Designing a minibinder against prostaglandin E synthase 3

This site on prostaglandin E synthase 3 mixes aromatic side chains with acidic and basic ones, many of them on loops. A binder has to cover the greasy rings while compensating any polar group that it takes away from water.

Target sequence: MQPASAKWYDRRDYVFIEFCVEDSKDVNVNFEKLTFSCLRGSDNFKHLNEIDLFHCIDSNDCKHKRTDRSIFCCLRKGESGQSWPRLTKERAKLNWLSVDFNNWKDWEDDSDEDMSNFDHFSEDSQNSDDEKMPDLE

Starting binder, 72 residues: DEEKRELEEMLEEVLKLIFEVADKLSDSEREFVFRMYEKFKERVKNANSSDYAYYRTMIRAFYYILLYVKEQ

Predicted complex (target, then binder):
């Protein structure tokens, strides 16, 4: 197993992480430990990321959403307004992790609308038995 | 205004850091970091004293993500 490539940015109330795995299967995100695992769609290679976060999060208010291109995670900061200088507690070179500059912004320009897009999070049923339902159209 | 001058000095350090990491950034990332620098510069120029703590926080945050790129 190897870590999936990931990119991250923070906002006033949240930290966002995108795990860049296309056509992922068997996605599991454990916000209590922050672990991410999945199978890569092209060859079923196993990915595992174990992340010791820089600051505390409220694990009961975290969400993830799978798309065909990636898995997007939203972590609720334990302390609002506290900027994270890095994602991880330890200052280490992690070749799988980068900053998502395309989504970084001045928090005054941020709106809560990004969080409303997660309303459909549990309705997508990323860990549901979709294989048993897709033929029911 | 001493706090405003402090913020402007922090922005000078940000600009130096942007040039130090420029070769590690894609073309679009370089465009973004320079645009963000100019945005903060303009906001600090026009800031009133009630906003200095906020801008200090955001400029420091921007500095640290650039520093992270440098250390990779």
């Amino acid at each position: 197993m190897q870590p999936a490539s990931a990119k991250w940015y923070d906002r006033r109330d949240y930290v966002f992480i995108e795990f860049c795995v296309e056509d992922s299967k068997d996605v599991n995100v454990n916000f209590e430990k922050l672990t991410f695992s999945c199978l890569r769609g092209s060859d079923n290679f196993k990915h595992l990321n174990e992340i010791d976060l820089f600051h505390c999060i409220d694990s009961n208010d975290c969400k993830h959403k799978r798309t065909d291109r990636s898995i997007f995670c939203c972590l609720r900061k334990g302390e609002s307004g506290q900027s994270w200088p890095r994602l991880t507690k330890e200052r280490a070179k992690l070749n799988w992790l980068s900053v998502d500059f395309n989504n970084w912004k001045d928090w005054e320009d941020d709106s809560d609308e990004d969080m409303s897009n997660f309303d459909h999070f549990s309705e997508d049923s990323q860990n549901s038995d979709d294989e048993k339902m897709p033929d029911l159209e | 205004d001493e706090e405003k001058r402090e913020l402007e000095e922090m922005l000078e350090e940000v600009l130096k850091l942007i040039f130090e990491v420029a070769d590690k950034l894609s073309d679009s990332e370089r465009e973004f970091v320079f645009r963000m620098y100019e945005k903060f510069k303009e906001r600090v120029k026009n800031a009133n004293s009630s906003d200095y703590a906020y801008y200090r926080t955001m400029i420091r945050a921007f500095y640290y993500i650039l520093l992270y790129v440098k250390e990779q």

The binder begins with helices 2 and 3 against the target's Phe101 and Trp104, while its Lys39 and Arg43 pair with the acidic loop running from target Asp106 to Asp109. All structures here are computed, and each change in binding reflects a prediction for that variant's interface, not a measurement. Each step mutates the best design so far, called the incumbent.

1. What does L25Y+M36V do? The variant is predicted to bind far worse. In the incumbent, the binder's loop residue Leu25 rests on target Phe101, and Met36 of helix 2 on target Trp104. A bulkier ring and a shorter, branched side chain may fit these surfaces poorly, but the variant cannot be placed reliably enough to tell.

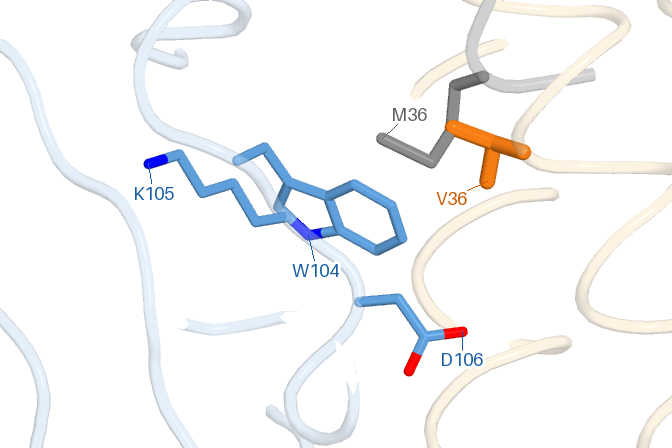
M36V beside target Trp104, Lys105 and Asp106, with the old side chain gray, the new one orange and target residues blue. Throughout, dashed lines are the polar contacts of just the one model drawn; some don't hold up in repeat predictions, and the text doesn't count them.

2. How does E29Q+Y64L fare? This pair is computed to be unfavorable. It removes the charge of Glu29 on helix 2, which lies against target Phe101, and the ring of Tyr64 on helix 3, which covers target Pro85. The new binding geometry is uncertain, and either loss could matter.

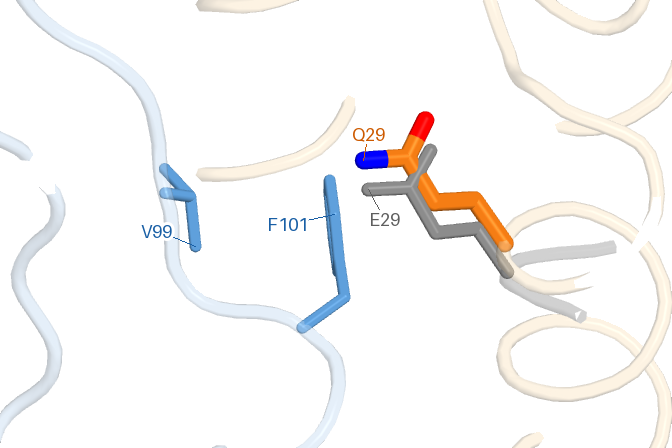
E29Q with target Val99 and Phe101.

3. What follows from F62Y+Q72R? The design is predicted to bind worse. Binder Phe62, on helix 3, meets target Trp104, and the binder's terminal Gln72 hydrogen-bonds to the backbone of target Leu94. An added hydroxyl or charge could be costly to bury, though no dependable model of the complex shows this.

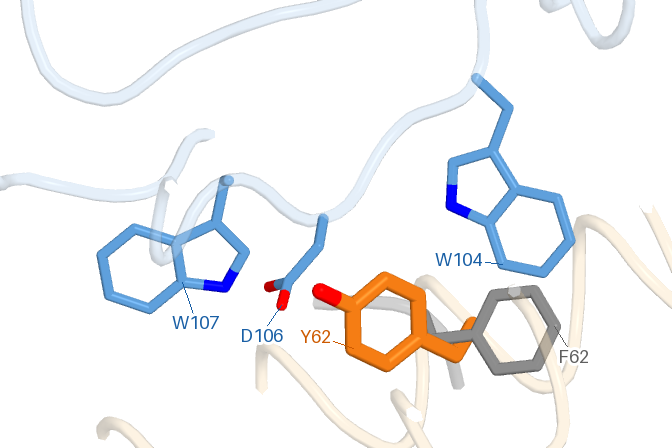
F62Y with target Trp104, Asp106 and Trp107.

4. What is the effect of I65N? The mutant is predicted to bind better and becomes the incumbent. Ile65 on helix 3 touches target Val99, Phe101 and Trp104, and asparagine keeps the Val99 and Phe101 contacts. A smaller, polar side chain may sit more comfortably here, but the contacts alone do not explain the gain.

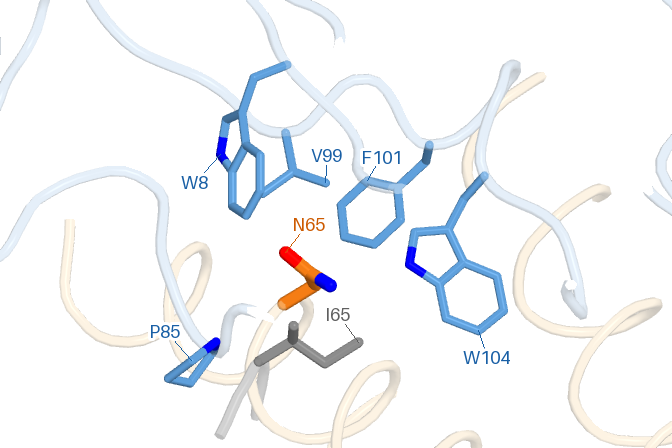
I65N among target Trp8, Pro85, Val99, Phe101 and Trp104.

5. How does R43K+Y54W+A61W compare? It is computed to be strongly unfavorable, leaving no trustworthy arrangement to inspect. Arg43 on helix 2 normally forms salt bridges with target Asp106 and Asp109, while Tyr54 on helix 3 hydrogen-bonds to the same loop. Tryptophan lacks the tyrosine hydroxyl and may also crowd position 61, where the binder's alanine just grazes target Ser83 and Trp104.

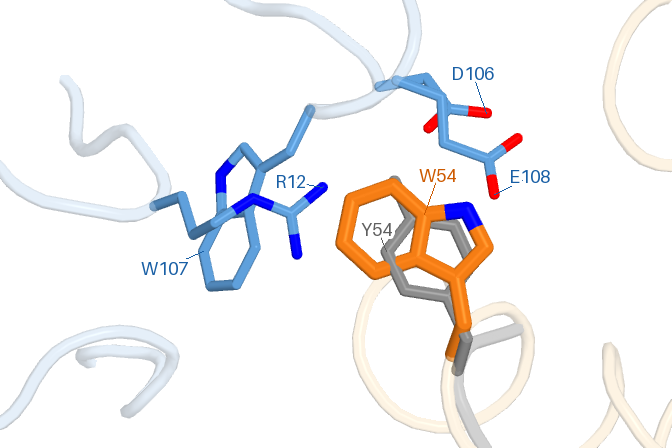
Y54W, overlaid on the earlier design's pose, with target Arg12, Asp106, Trp107 and Glu108.

6. What comes of S28L+Y54V+M58I? The result is predicted to bind much worse, and its placement is unclear. Ser28 on helix 2 only brushes target Asn102, but binder Tyr54 and Met58 both lie against target Asp106 and Trp107. Their beta-branched replacements plausibly lack the reach for that loop.

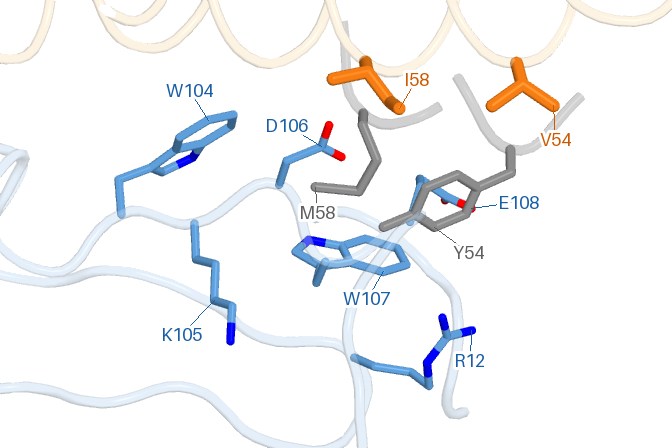
M58I+Y54V with target Arg12, Trp104, Asp106, Trp107 and Glu108.

7. What does T57E do? The mutation is computed to be unfavorable. Thr57 on helix 3 scarcely reaches target Ser83, whereas glutamate hydrogen-bonds to that residue's side chain and backbone and touches target Trp107. The cost of bringing a carboxylate near an acidic region may outweigh these new contacts.

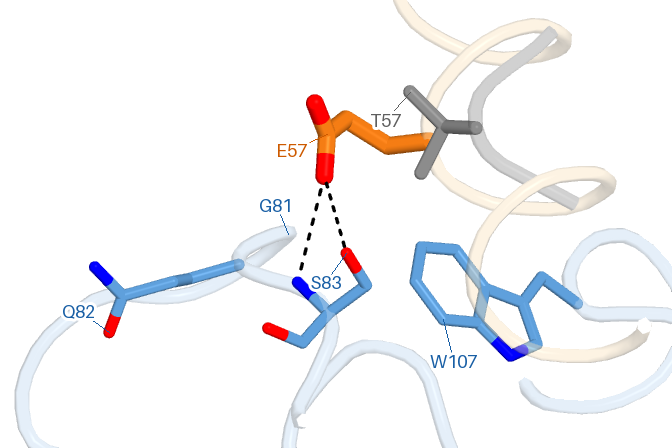
T57E with target Gly81, Gln82, Ser83 and Trp107.

8. How does E29F+M58Q+Y68M turn out? This variant is predicted to bind far worse. Binder Glu29 is now only in glancing contact, but Met58 covers target Trp104 and Trp107, and Tyr68 on helix 3 hydrogen-bonds to the backbone of target Leu94 and Leu97. Methionine cannot replace a hydroxyl's bonds, although without a reliable structure no single mutation can be blamed.

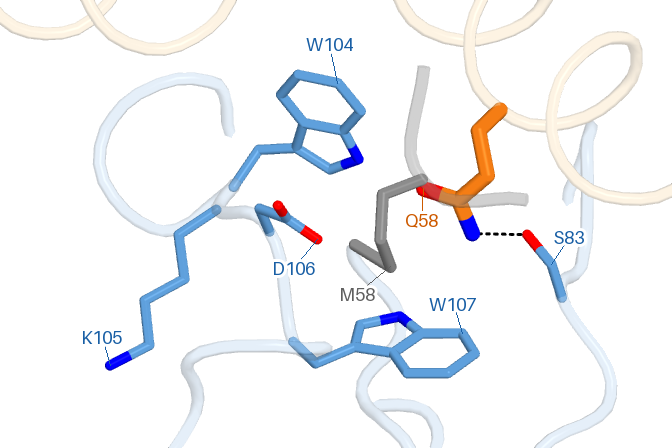
M58Q with target Ser83, Trp104, Asp106 and Trp107.

9. What happens with S28T+F40M+N65I? The combination is computed to be highly unfavorable, and its contacts are uncertain. It branches binder residue 28 near target Asn102, takes the Phe40 ring of helix 2 away from target Trp104 and Asp106, and reverses step 4. That reversal probably contributes.

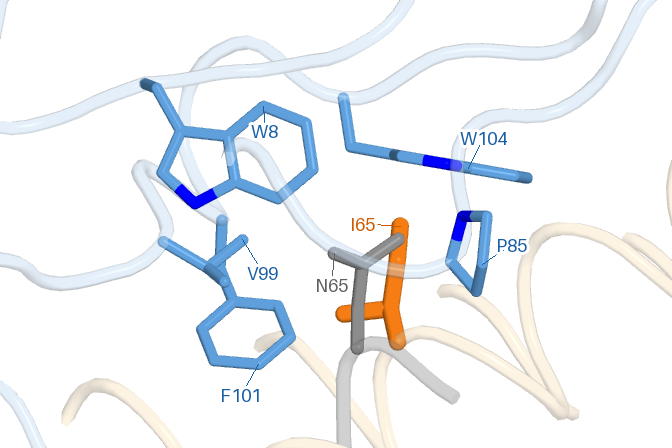
N65I among target Trp8, Pro85, Val99, Phe101 and Trp104.

10. Where does L25Q+F32L+L66F lead? The design is predicted to bind much worse, with no well-defined binding mode. Binder Leu25, Phe32 and Leu66 converge on target Phe101 from the loop, helix 2 and helix 3. Changing polarity and shape together may spoil the enclosure around that ring.

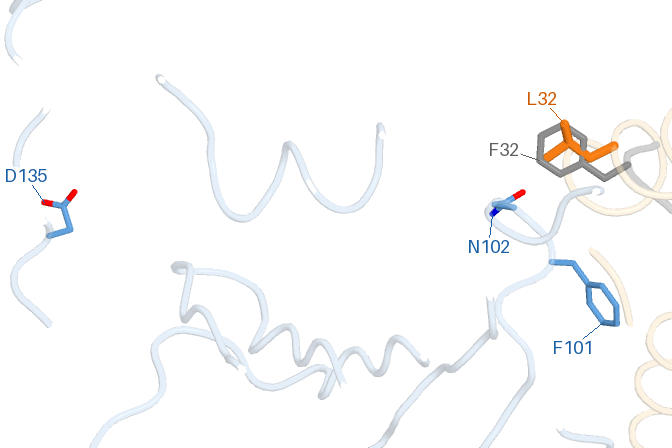
F32L with target Phe101, Asn102 and Asp135.

11. What is the result of F32A+T57E+M58R? The variant is predicted to bind far better, and all three mutations are carried forward. Like methionine, binder Arg58 lies against target Trp104 and Trp107, but it adds a salt bridge to target Asp10 and hydrogen bonds to target Ser83 and the Lys105 backbone. Binder Ala32 largely withdraws from target Phe101, and Glu57 only skims target Ser83. Elsewhere, binder Met36 gains contact with target Lys105, while Tyr54 loses its bond to the target's Glu108 backbone. Arginine's long stem and charged tip offer the likeliest explanation, though its contribution is not isolated.

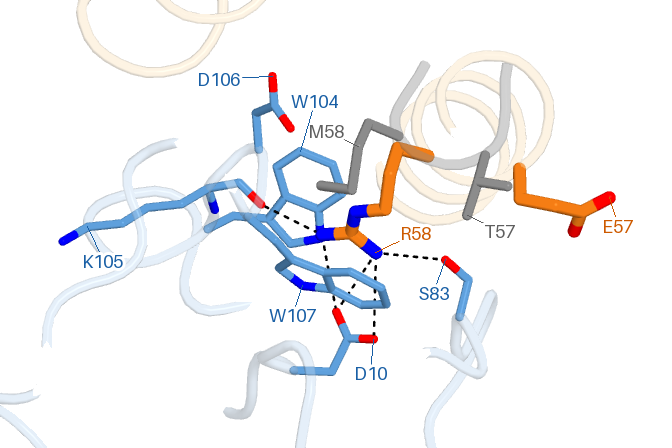
M58R+T57E with target Asp10, Ser83, Trp104, Lys105 and Trp107.

12. How does Y68R fare? It is computed to be strongly unfavorable. Binder Tyr68 rests on target Leu97 and bonds to the Leu94 and Leu97 backbone. Arginine instead bonds to the backbone of target Arg91 and lies against target Arg86. Repulsion between like charges probably compounds the loss of the old contacts.

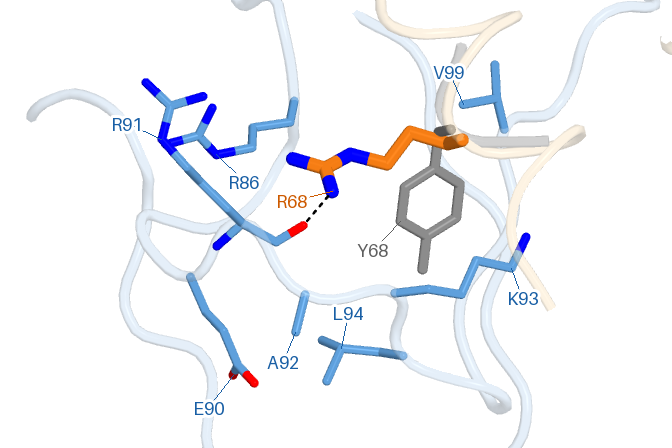
Y68R with target Arg86, Arg91, Lys93 and Leu94.

13. What does Y64F+Y68W bring? This pair is predicted to bind better and joins the incumbent. Binder Phe64 still covers target Pro85, so that contact needs no hydroxyl. Binder Trp68 spreads over target Arg86, Leu94 and Leu97, keeping the backbone bond to Leu97 but not to Leu94. Binder Asn65 also gains contact with target Trp8 and hydrogen bonds to the Trp84 and Pro85 backbone. The broader ring may drive the gain, but the two mutations are not tested apart.

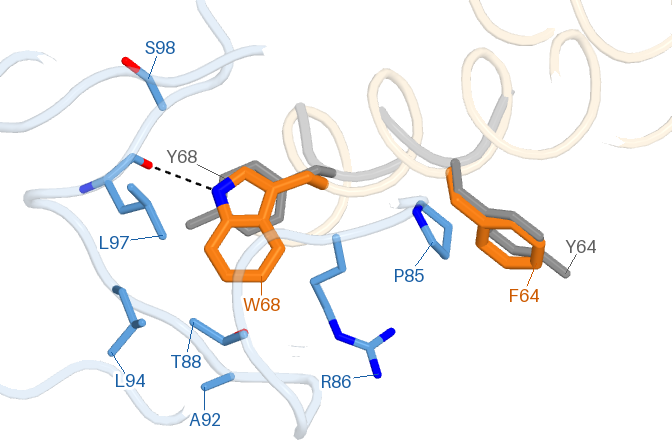
Y68W+Y64F with target Pro85, Arg86, Leu94 and Leu97.

14. What about M36L+W68P? The change is computed to be unfavorable. Binder Leu36 stays on target Trp104 and trades Lys105 for Asp106, while Pro68 gives up the tryptophan's contacts and merely grazes target Lys93. Binder Glu29 and Val33 gain contacts, but Phe40 loses its packing and Tyr54 its bond to target Asp106. Proline, which lacks a backbone NH, may also disturb the end of helix 3.

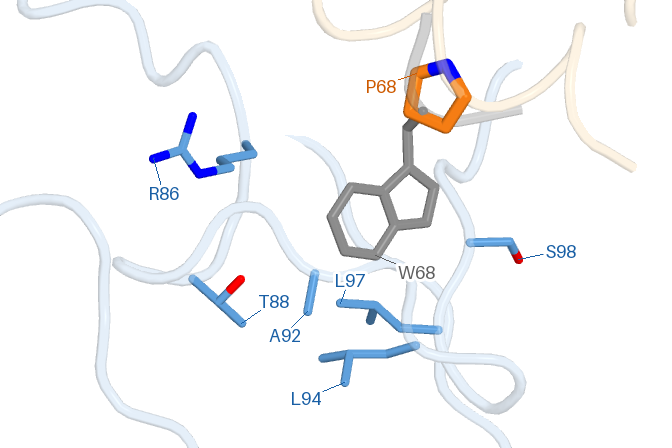
W68P with target Arg86, Ala92, Leu94 and Leu97.

15. How does A32F+V33L compare? The mutant is predicted to bind far worse. On helix 2, the restored Phe32 meets target Asn102, and Leu33 touches target Phe101 as valine does. The binder loses the Ser28 hydrogen bond to target Asn102, the Phe62 contact with target Phe101 and the Asn65 contact with target Trp8. Added bulk may push these surfaces apart.

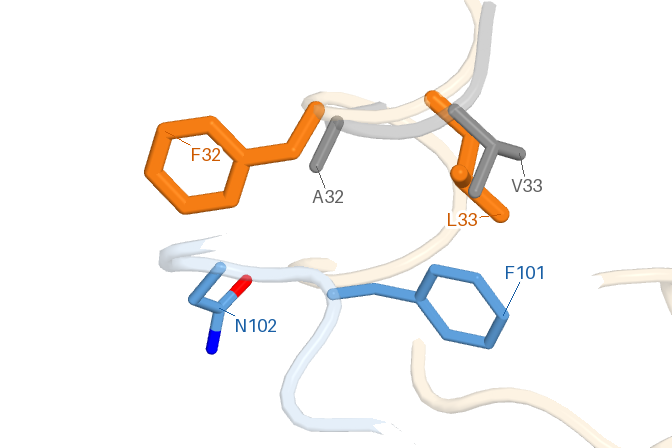
A32F+V33L with target Phe101 and Asn102.

16. What is the effect of A61Y? This mutation is computed to be very unfavorable. Ala61 on helix 3 lightly touches target Ser83, Trp84, Pro85 and Trp104, and tyrosine presses against the Ser83 to Pro85 stretch. Despite new hydrogen bonds elsewhere, binder Tyr54 loses its packing against target Trp107, and Asn65 loses target Trp8 and the Trp84 backbone bond. The space seems too tight for a ring.

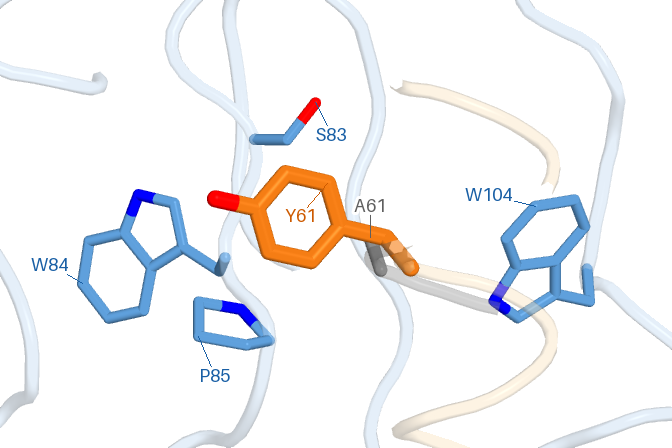
A61Y with target Ser83, Trp84, Pro85 and Trp104.

17. What follows from K39A+F40Y? The variant is predicted to bind about as well as the incumbent, which stays. On helix 2, Ala39 gives up the salt bridge to target Asp109, while Tyr40 remains on target Trp104 and Asp106 and adds a hydrogen bond to the latter. Binder Phe62 also leaves target Phe101. Gain and losses may cancel, or each may be small.

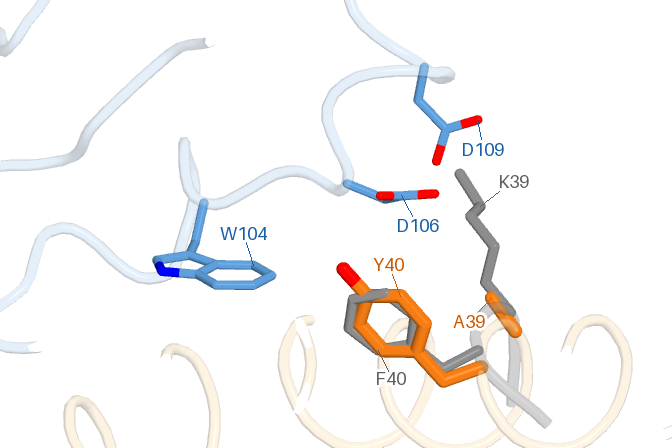
F40Y+K39A with target Trp104, Asp106 and Asp109.

18. What does M36L do alone? It is computed to be roughly neutral and is not kept. Leucine at binder position 36 covers target Trp104 and Lys105 just as methionine does, which points to W68P as the cause of the loss in step 14.

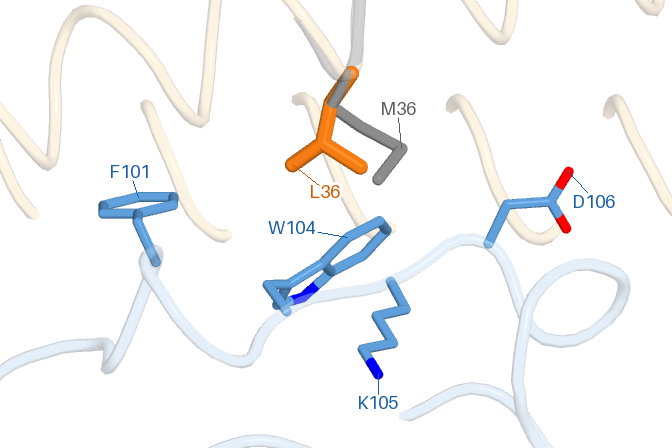
M36L with target Phe101, Trp104, Lys105 and Asp106.

The best design is the incumbent from step 13, which carries F32A+T57E+M58R+Y64F+N65 substitution I65N+Y68W and is predicted to bind far better than the start.

Final sequence: DEEKRELEEMLEEVLKLIFEVADKLSDSEREAVFRMYEKFKERVKNANSSDYAYYRERIRAFYFNLLWVKEQ

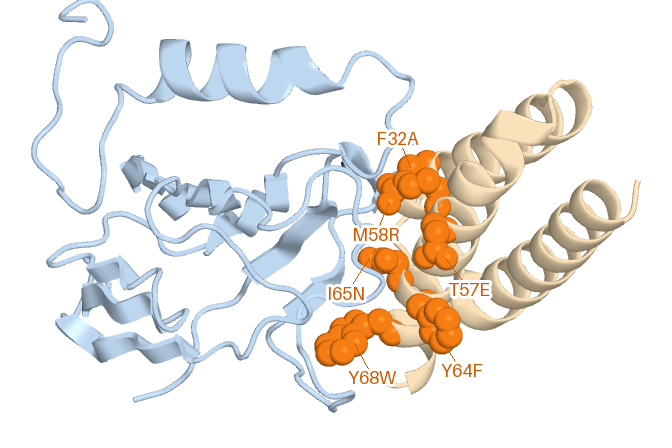
The final complex, with the target pale blue, the binder pale orange and side chains that differ from the start as orange spheres.

The predictions favor a hydrophobic center, with binder Leu25, Val33, Phe62, Leu66 and Val69 around target Phe101, and with methionine or leucine at 36 and an aromatic ring at 40 over target Trp104. Around it they favor matched polar groups: binder Arg43 and Tyr54 on the acidic loop, Arg58 reaching target Asp10, and Asn65 bonding to target backbone. Near the end of helix 3, the preferred design has a ring at 64 on target Pro85 and tryptophan at 68 across target Arg86, Leu94 and Leu97. Several of these preferences rest on grouped mutations or modelled contacts alone.

The predictions disfavor a large ring at binder position 61, added bulk at 32 and 33 together, and arginine or proline at 68. Glu57 is present in the best design but is computed to be unfavorable when introduced alone, so neither inclusion in the final sequence nor extra contacts show that a mutation helps.